User: The target is the enamine deaminase RidA from Alphaproteobacteria, and the binder is an antibody Fv.
Target sequence: MTVRFFNCDTVAAPFGNYSHAVIVPPGASTVHLAGQVGVRADGSIPHDAGEQTRIIFENMSKVLEQARFTFANIIKMNYFVVDEADLTAIRAARDSFIQPPYPAASLVLVKALGRSEWRVEIECIAAGVEQPQ
Starting antibody: VH: DVQLVESGGGLVQPGGSRKLSCAASGFTVSDYFMHWVRQAPEKGLEWVAYITRVEGRKYYADTVKGRFTISRDNPKNTLFLQMTSLRSEDTAMYYCARNIFPDMWGPYGLDVWGAGTTVTVSS VL: DIQLTQSPASLAVSLGQRVTISCRASESLGVGSSSALQWYQQKPGQPPKLLIYAASKLHSGVPARFSGSGSGTDFSLNIHPVEEDDIAMYFCQQHLSRLLTFGGGTKLEIK

Folding the sequences together gives this model.
């Protein structure tokens, strides 16, 4: 049994690159990533939300690698965005990292994040069946 | 019918101020990103400013930042551009325009434009 | 800032010919399988009108003889067959970042 991504035909089709739901089979490991922000290793924060998003995905890739997972294992994404003027740039950056089948997703416009320089925060959940041993 | 009508243009001395208005009908201005775009005589289009829907955040071209302020009056369904410290290079036709959202992930094109109002900065 | 360079600056063609107007961006405008690039027509004495959005999608009421293509940094507006009503300025525009830019424009005339 494998992770299954699906859309419900009797509900409005997804407005973008996401699935309505994801089913995780028995025996899969689940990794819950803390929200990532666009901070480089040296502590610098780019002004551009697209670049912050690229950094977020690069950080998520590194964290997933520790669990022996890739972006293909992501089952849910949650986006927290401060300014709707940044949505196109955030989407463009994301779409360079993820491919079908797309995870389930929520996007919320928020009043603020933990620091004013943070334009976007993304958390994800990944799942997969690890090989024995 | 969807319509935008600009007003408030005219002749202004350098260093002066002027407030442009854009009255919208047939739609609610706070449901869309709303823009000001200008065109100097016999020149191309230059984006000036926009205001977002949800938080009403304001963004400006570098050429006008600190001198121009975009705003709206939601009850009156009207967009404004307050211009100060005007220069000769601000002489242009000023258009207001509506930005469509064909999906949830952000704005696309400017689908409704007004006929414009002219600002001439001359001594 | 994302800069847009249009070419040619002007051209004149005979009725019925094909016109190709080029727009080059200083960085990629890609968004998923689409692009954050629009095309506008401005007839003399009129405000601009939206022709194409997302690089290739025709705005409502735009004739099928207009088409857009391209991806990444290179985009084209095609008009075939050219009609007398197409005498206008044409502008590309991007809104990938939160600051919009327009191309310098292309003037189309009929011989």
């Amino acid at each position: 049994m494998t992770v299954r991504f699906f859309n419900c035909d009797t509900v409005a089709a997804p407005f973008g690159n996401y699935s309505h739901a994801v089913i995780v089979p028995p025996g899969a490991s689940t990794v819950h990533l803390a929200g990532q922000v666009g901070v480089r290793a040296d502590g610098s924060i780019p002004h551009d939300a697209g670049e912050q998003t690229r950094i977020i995905f690069e950080n998520m890739s590194k964290v997933l690698e520790q669990a022996r997972f890739t972006f293909a294992n992501i089952i849910k994404m949650n986006y927290f965005v401060v300014d709707e003027a940044d949505l196109t740039a955030i989407r463009a950056a994301r779409d360079s990292f993820i491919q079908p089948p797309y995870p389930a997703a929520s996007l919320v416009l928020v009043k603020a994040l933990g620091r004013s320089e943070w334009r976007v925060e993304i958390e994800c959940i990944a799942a997969g069946v690890e090989q024995p041993q | 019918d969807v319509q935008l009508v600009e007003s408030g243009g005219g002749l202004v001395q350098p260093g002066g101020s002027r407030k442009l208005s854009c009255a919208a009908s047939g739609f609610t201005v706070s449901d869309y990103f709303m823009h000001w775009v200008r065109q100097a005589p016999e020149k191309g289009l230059e984006w000036v400013a926009y205001i977002t829907r949800v938080e009403g955040r304001k963004y400006y071209a570098d050429t006008v930042k600190g001198r121009f302020t975009i705003s709206r009056d939601n009850p009156k369904n009207t967009l404004f551009l307050q211009m100060t410290s005007l220069r000769s290079e601000d002489t242009a036709m000023y258009y207001c325009a509506r930005n469509i959202f064909p999906d949830m992930w952000g704005p696309y094109g400017l689908d409704v434009w007004g006929a414009g109002t002219t600002v001439t900065v001359s001594s | 800032d994302i800069q847009l360079t249009q070419s040619p600056a002007s051209l004149a063609v005979s009725l019925g010919q094909r016109v190709t107007i080029s727009c080059r961006a200083s960085e990629s405008l890609g968004v998923g399988s689409s692009s954050a690039l629009q095309w506008y027509q401005q007839k003399p004495g009129q405000p601009p009108k939206l022709l194409i959005y997302a690089a290739s999608k025709l705005h409502s009421g735009v004739p099928a003889r207009f088409s857009g293509s391209g991806s990444g940094t290179d985009f084209s507006l095609n008009i075939h067959p050219v009609e007398e009503d197409d005498i206008a300025m044409y502008f590309c525009q991007q809104h990938l970042s939160r600051l919009l830019t327009f191309g310098g424009g292309t003037k189309l005339e009929i011989k």
Where is the site?

Model: It centers on the target's helical stretch from Glu84 to Ser96, with neighboring loops and strands. Numbering is sequential along each chain, rather than following an antibody scheme. None of these antibodies has been made or assayed, so all structures and outcomes are predictions.

User: The first step is heavy-chain Arg53 to Tyr with light-chain Arg98 to Lys. What happens?

Model: Arg53 makes a salt bridge and backbone hydrogen bond with target Glu84, while Arg98 rests on target Ala85. The pair is predicted to diminish binding sharply, and no reliable pose emerges. Losing the charge opposite Glu84 is a plausible cause, though either replacement could contribute.

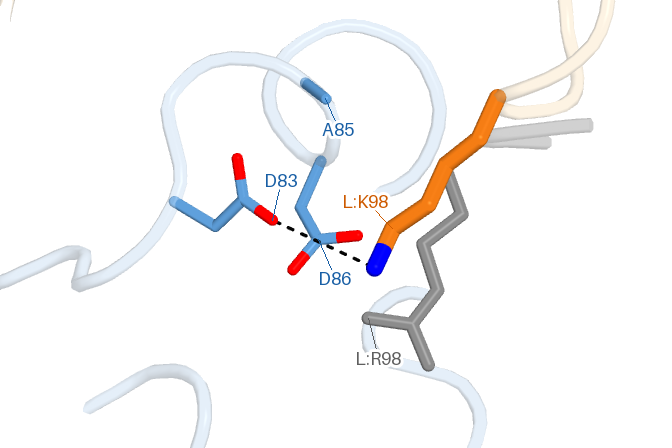
Light-chain Arg98 to Lys near target Asp83, Ala85 and Asp86, with the old side chain gray, the new one orange and target residues blue. Only one of the repeated predictions is pictured each time, with dashes for its possible hydrogen bonds; the text follows the consensus of the predictions, so the two can differ.

User: What about heavy-chain Val54 to Ala with light-chain Arg98 to Asn?

Model: Val54, in CDR-H2, lies against target Glu84 and Leu109; Arg98 meets target Ala85. This is predicted to diminish binding, so the starting antibody remains the working design. The pose is uncertain, but alanine offers less packing surface, and asparagine removes a positive charge near an acidic patch.

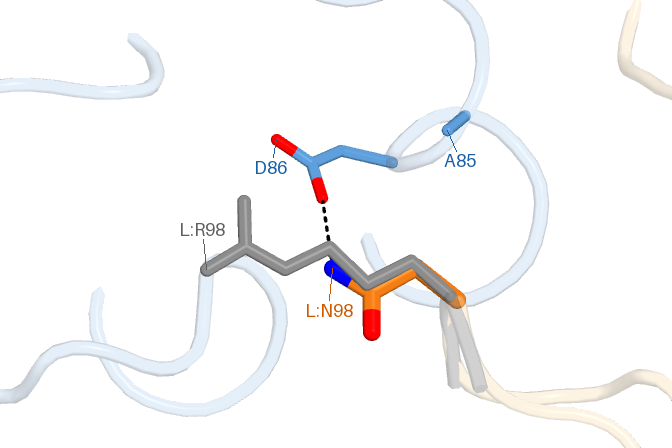
Light-chain Arg98 to Asn near target Ala85 and Asp86.

User: And heavy-chain Met104 to Val with Gly106 to Glu, both in CDR-H3?

Model: Met104 grazes target Leu87, and Gly106 has no lasting contact. Predicted binding is essentially unchanged, and neither is kept. Val104 makes no consistent contact, Glu106 only brushes target Arg91, and heavy-chain Val54 leaves target Leu109. Little seems to be traded either way.

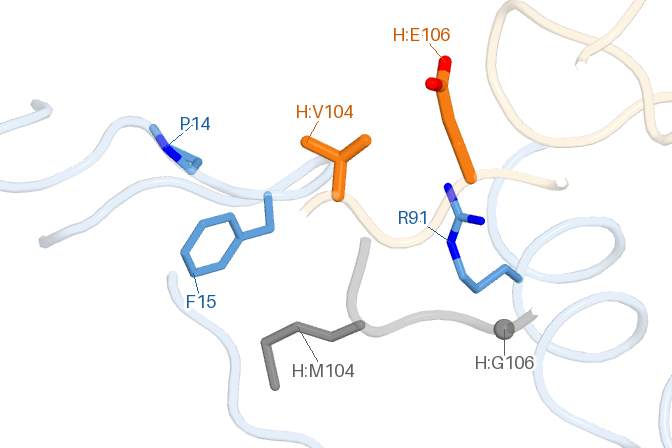
Heavy-chain Met104 to Val and Gly106 to Glu near target Pro14, Phe15 and Arg91, with the old binder overlaid on the new pose.

User: How about heavy-chain Met104 to His with light-chain Val31 to Lys?

Model: Met104 has that faint contact with target Leu87, and Val31, in CDR-L1, sits against target Arg91 and Ala92. The combination is predicted to boost binding and becomes the working design. Neither new residue holds a steady contact. However, heavy-chain Pro107 now meets target Thr88 and Arg91, and heavy-chain Tyr108 packs against that arginine, while some contacts with target Asp83, Thr88 and Asp95 disappear. The benefit may come indirectly from CDR-H3 settling differently.

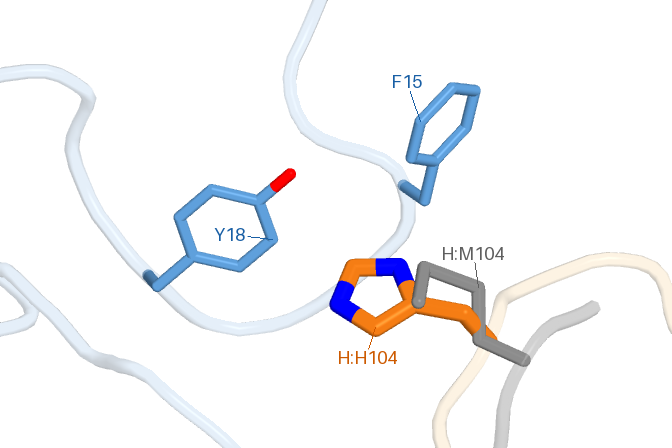
Heavy-chain Met104 to His near target Phe15 and Tyr18.

User: What follows from heavy-chain Arg57 to Lys and Trp105 to Val?

Model: Arg57 forms a salt bridge with target Asp83. Trp105 covers target Tyr79, Arg94 and Leu107, with a backbone hydrogen bond to Arg91. These replacements are predicted to diminish binding. Lys57 preserves the salt bridge, but Val105 merely skims target Leu87 and Arg91, so losing the broad indole ring is the likelier cause.

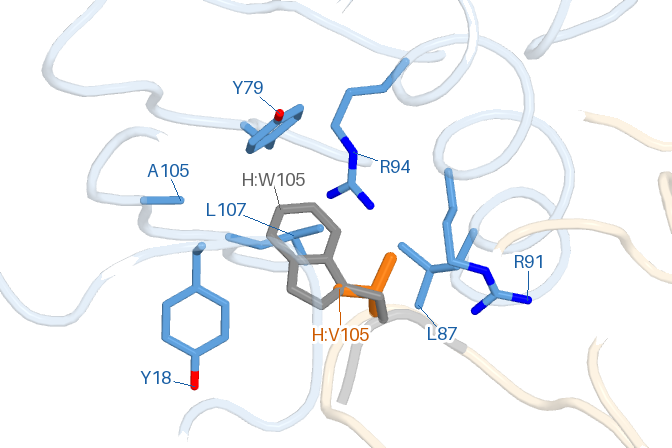
Heavy-chain Trp105 to Val among target residues including Tyr79, Arg91, Arg94 and Leu107.

User: Consider heavy-chain Asp103 to Ser and Gly106 to Gln, plus light-chain Gly30 to Asp.

Model: Asp103 leans on target Phe15, Gly106 lightly touches target Leu87 and Arg91, and Gly30 grazes target Ala92. The trio is predicted to diminish binding greatly, leaving no dependable pose. Replacing glycines can restrict loops, but position 106 tolerated glutamate earlier, so the cause is unresolved.

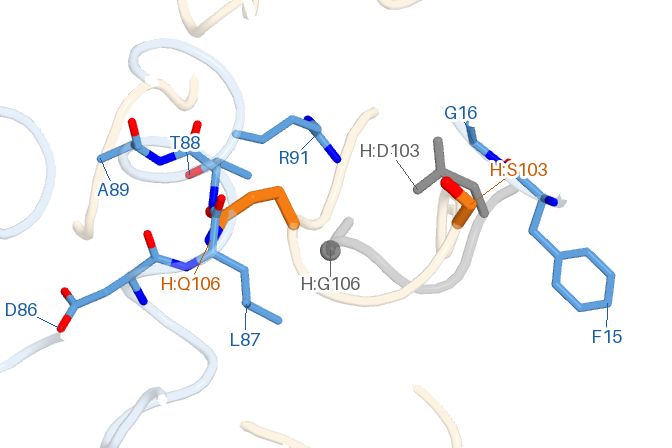
Heavy-chain Asp103 to Ser and Gly106 to Gln near target Phe15, Leu87 and Arg91, with the variant overlaid on the earlier pose.

User: What about heavy-chain Arg53 to Phe, Gly106 to Glu and Tyr108 to Asp?

Model: Arg53 pairs with target Glu84, Gly106 skims target Leu87 and Arg91, and Tyr108 lies against that arginine. Again the set is predicted to diminish binding severely, without a trustworthy pose. Both variants that lose Arg53 fare badly, which suggests its salt bridge matters, although removing the Tyr108 ring could also hurt.

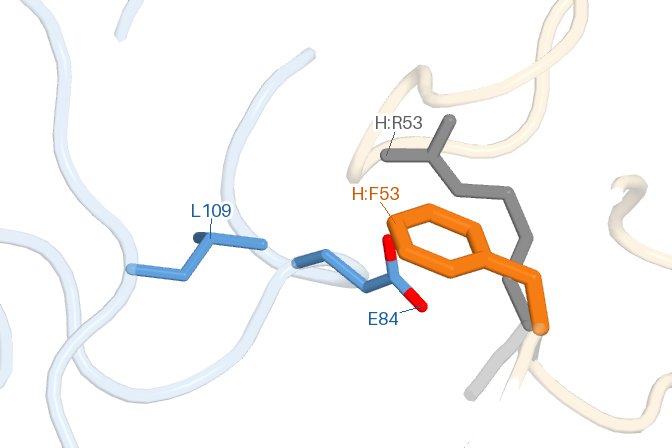
Heavy-chain Arg53 to Phe near target Glu84 and Leu109, with the variant overlaid on the earlier pose.

User: And heavy-chain Tyr59 to Asn with Pro102 to Trp?

Model: Tyr59 hydrogen-bonds to target Asp83 and rests on Ala85, while Pro102 just reaches target Phe15. The pair is predicted to diminish binding. Asn59 loses the hydrogen bond and only brushes Ala85, probably because it is too short. Trp102 adds bulk without a firmer contact.

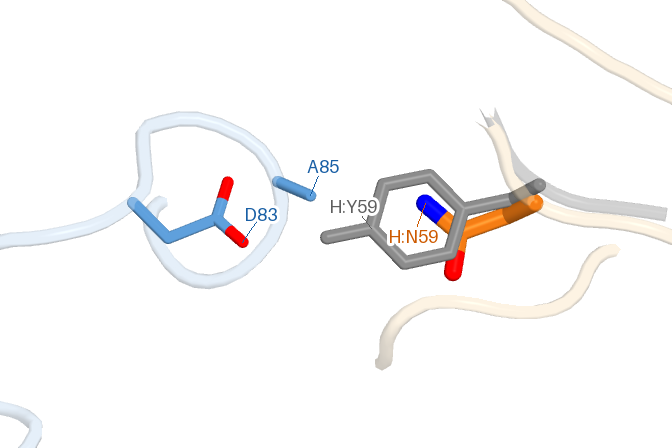
Heavy-chain Tyr59 to Asn near target Asp83 and Ala85.

User: Take heavy-chain Tyr59 to Arg, Trp105 to Ile and Pro107 to Trp.

Model: Tyr59 engages target Asp83 and Ala85, Trp105 spans the target patch around Tyr79, and Pro107 meets target Thr88 and Arg91. Changing all three is predicted to diminish binding steeply. With no reliable pose, blame cannot be divided, but the result fits the earlier losses when either aromatic residue is removed.

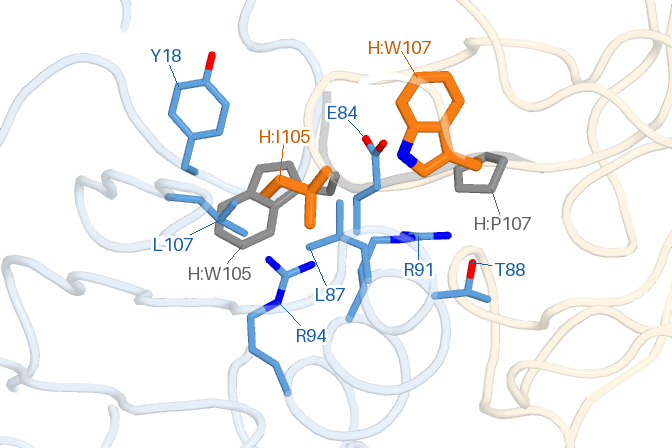
Heavy-chain Trp105 to Ile and Pro107 to Trp near target Thr88, Arg91, Arg94 and Leu107.

User: What do heavy-chain Val54 to Leu and Tyr108 to Trp do?

Model: In the working design, Val54 only grazes target Glu84, and Tyr108 packs against target Arg91. Predicted binding stays about level, so neither is adopted. Leu54 reaches target Glu84 and Leu109, and Trp108 still meets Arg91, suggesting another ring can serve there. Light-chain Ser97 gains a hydrogen bond to target Thr88, but light-chain Ser34 leaves Arg91, perhaps offsetting the gains.

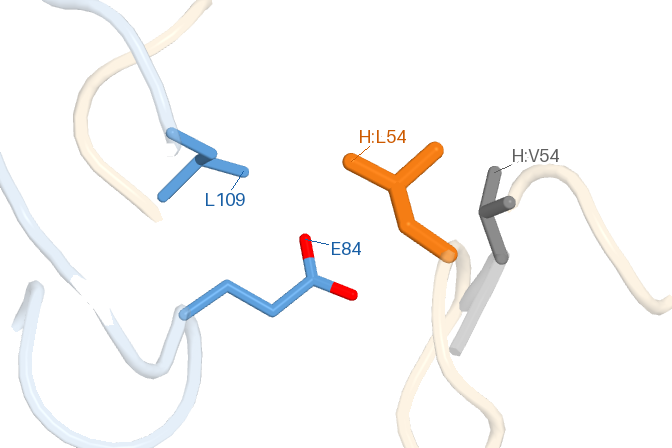
Heavy-chain Val54 to Leu near target Glu84 and Leu109.

User: How does heavy-chain Arg57 to Ile with light-chain Leu96 to Lys fare?

Model: Arg57 bridges to target Asp83, and Leu96, in CDR-L3, makes backbone hydrogen bonds with target Thr88 and Ala89. This is predicted to diminish binding substantially, and the pose is unresolved. Isoleucine cannot form the salt bridge that lysine preserved at 57, though Lys96 may share responsibility.

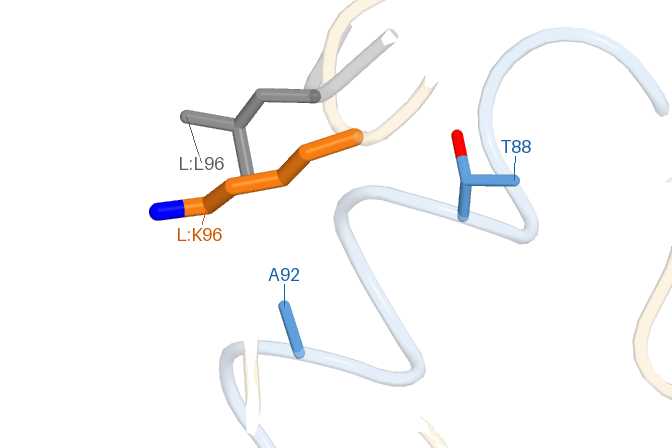
Light-chain Leu96 to Lys near target Thr88 and Ala92.

User: Suppose light-chain Leu96 to Lys comes instead with light-chain Ser33 to Arg and heavy-chain Tyr108 to Trp.

Model: Leu96 bonds to target Thr88 and Ala89, Ser33 hydrogen-bonds to target Asn17, and Tyr108 meets target Arg91. Together they are predicted to diminish binding. Lys96 keeps only the Thr88 bond, Arg33 just brushes Asn17, and Trp108 retains its packing. Since Trp108 appeared in a neutral step, the light-chain replacements are the likelier culprits.

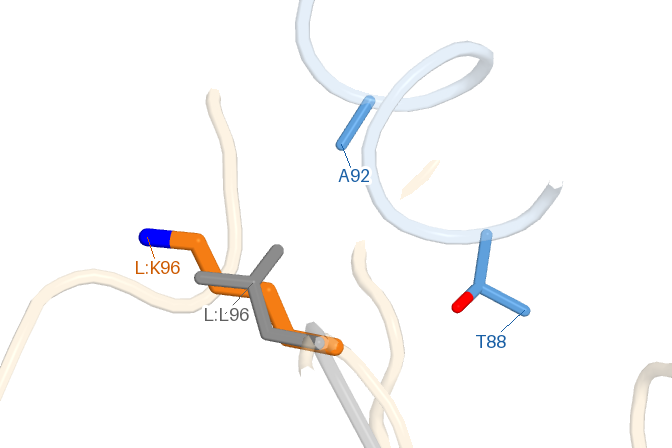
Light-chain Leu96 to Lys beside target Thr88 and Ala92.

User: What about heavy-chain Val54 to Tyr with light-chain His95 to Asn?

Model: Val54 sits loosely by target Glu84, and His95 makes a backbone hydrogen bond with target Thr88. The pair is predicted to boost binding, and both enter the working design. Tyr54 packs against target Glu84 and Leu109, with a backbone hydrogen bond to Glu84. Asn95 only skims Thr88, and heavy-chain Pro107 and light-chain Leu96 also lose contacts. The ring may cover this surface well, but leucine made similar contacts without a net gain, so tyrosine cannot take sole credit.

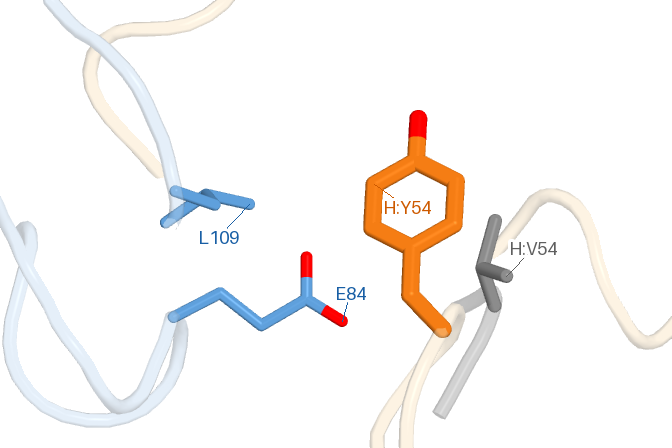
Heavy-chain Val54 to Tyr near target Glu84 and Leu109.

User: And heavy-chain Tyr50 to Asp with light-chain Leu96 to Val?

Model: Tyr50 rests on target Ala85, and Leu96 bonds backbone to backbone with target Ala89. These are predicted to diminish binding markedly. Val96 keeps its bond and light-chain Asn95 gains one to target Thr88, but Asp50 loses contact. Trading a ring for a negative charge near the target's acidic patch probably explains the drop.

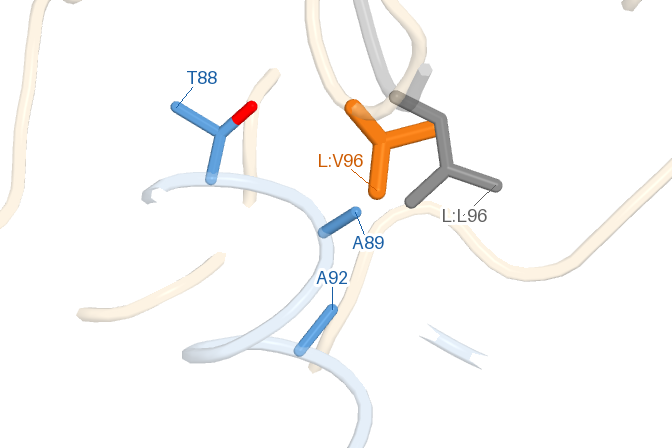
Light-chain Leu96 to Val near target Thr88, Ala89 and Ala92.

User: What comes of heavy-chain Thr28 to Ser, Ile100 to Phe and Pro102 to Glu?

Model: None of the three consistently touches the target in the working design. The set is predicted to boost binding and is carried forward. The new residues make no steady contacts either. Heavy-chain Pro107 regains its backbone hydrogen bond to target Arg91, while light-chain Leu96 loses its bond to target Ala89. A change in CDR-H3 shape is possible, but the contacts do not explain the gain.

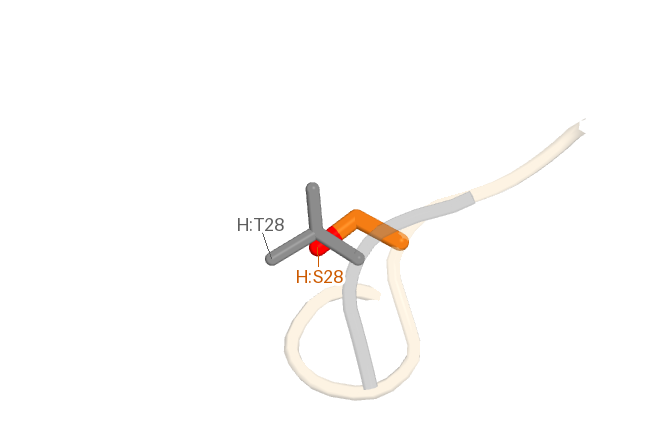
Heavy-chain Thr28 to Ser, with no target residue near enough to be drawn.

User: Which design is best overall?

Model: This one is, with a confidently modelled interface and far better predicted binding than the start. It carries heavy-chain Ser28, Tyr54, Phe100, Glu102 and His104, plus light-chain Lys31 and Asn95.
Final antibody: VH: DVQLVESGGGLVQPGGSRKLSCAASGFSVSDYFMHWVRQAPEKGLEWVAYITRYEGRKYYADTVKGRFTISRDNPKNTLFLQMTSLRSEDTAMYYCARNFFEDHWGPYGLDVWGAGTTVTVSS VL: DIQLTQSPASLAVSLGQRVTISCRASESLGKGSSSALQWYQQKPGQPPKLLIYAASKLHSGVPARFSGSGSGTDFSLNIHPVEEDDIAMYFCQQNLSRLLTFGGGTKLEIK

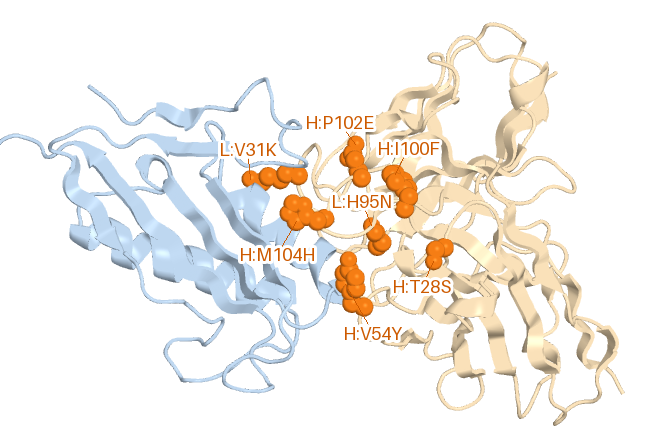
The whole final complex, with the target pale blue, the binder pale orange and side chains that differ from the start as orange spheres.

User: What does this target want from a binder?

Model: The predictions favor positive charges facing its acidic patch: heavy-chain Arg53 at target Glu84, heavy-chain Arg57 at target Asp83, and light-chain Arg98 at target Asp83 and Asp86. Around these they favor aromatic rings, with heavy-chain Phe33, Tyr50 and Tyr59 against target Ala85 and heavy-chain Tyr54 reaching target Leu109.

On the neighboring surface, they favor heavy-chain Trp105 across target Tyr79, Ile90, Arg91, Arg94 and Leu107. Target Arg91 is held by CDR-H3 backbone hydrogen bonds and a ring at heavy-chain 108.

They disfavor removing those positive charges, shrinking heavy-chain Trp105 or Tyr59, putting an acid at heavy-chain 50, or placing lysine at light-chain 96. Because every step combines replacements, each of these individual preferences remains an inference.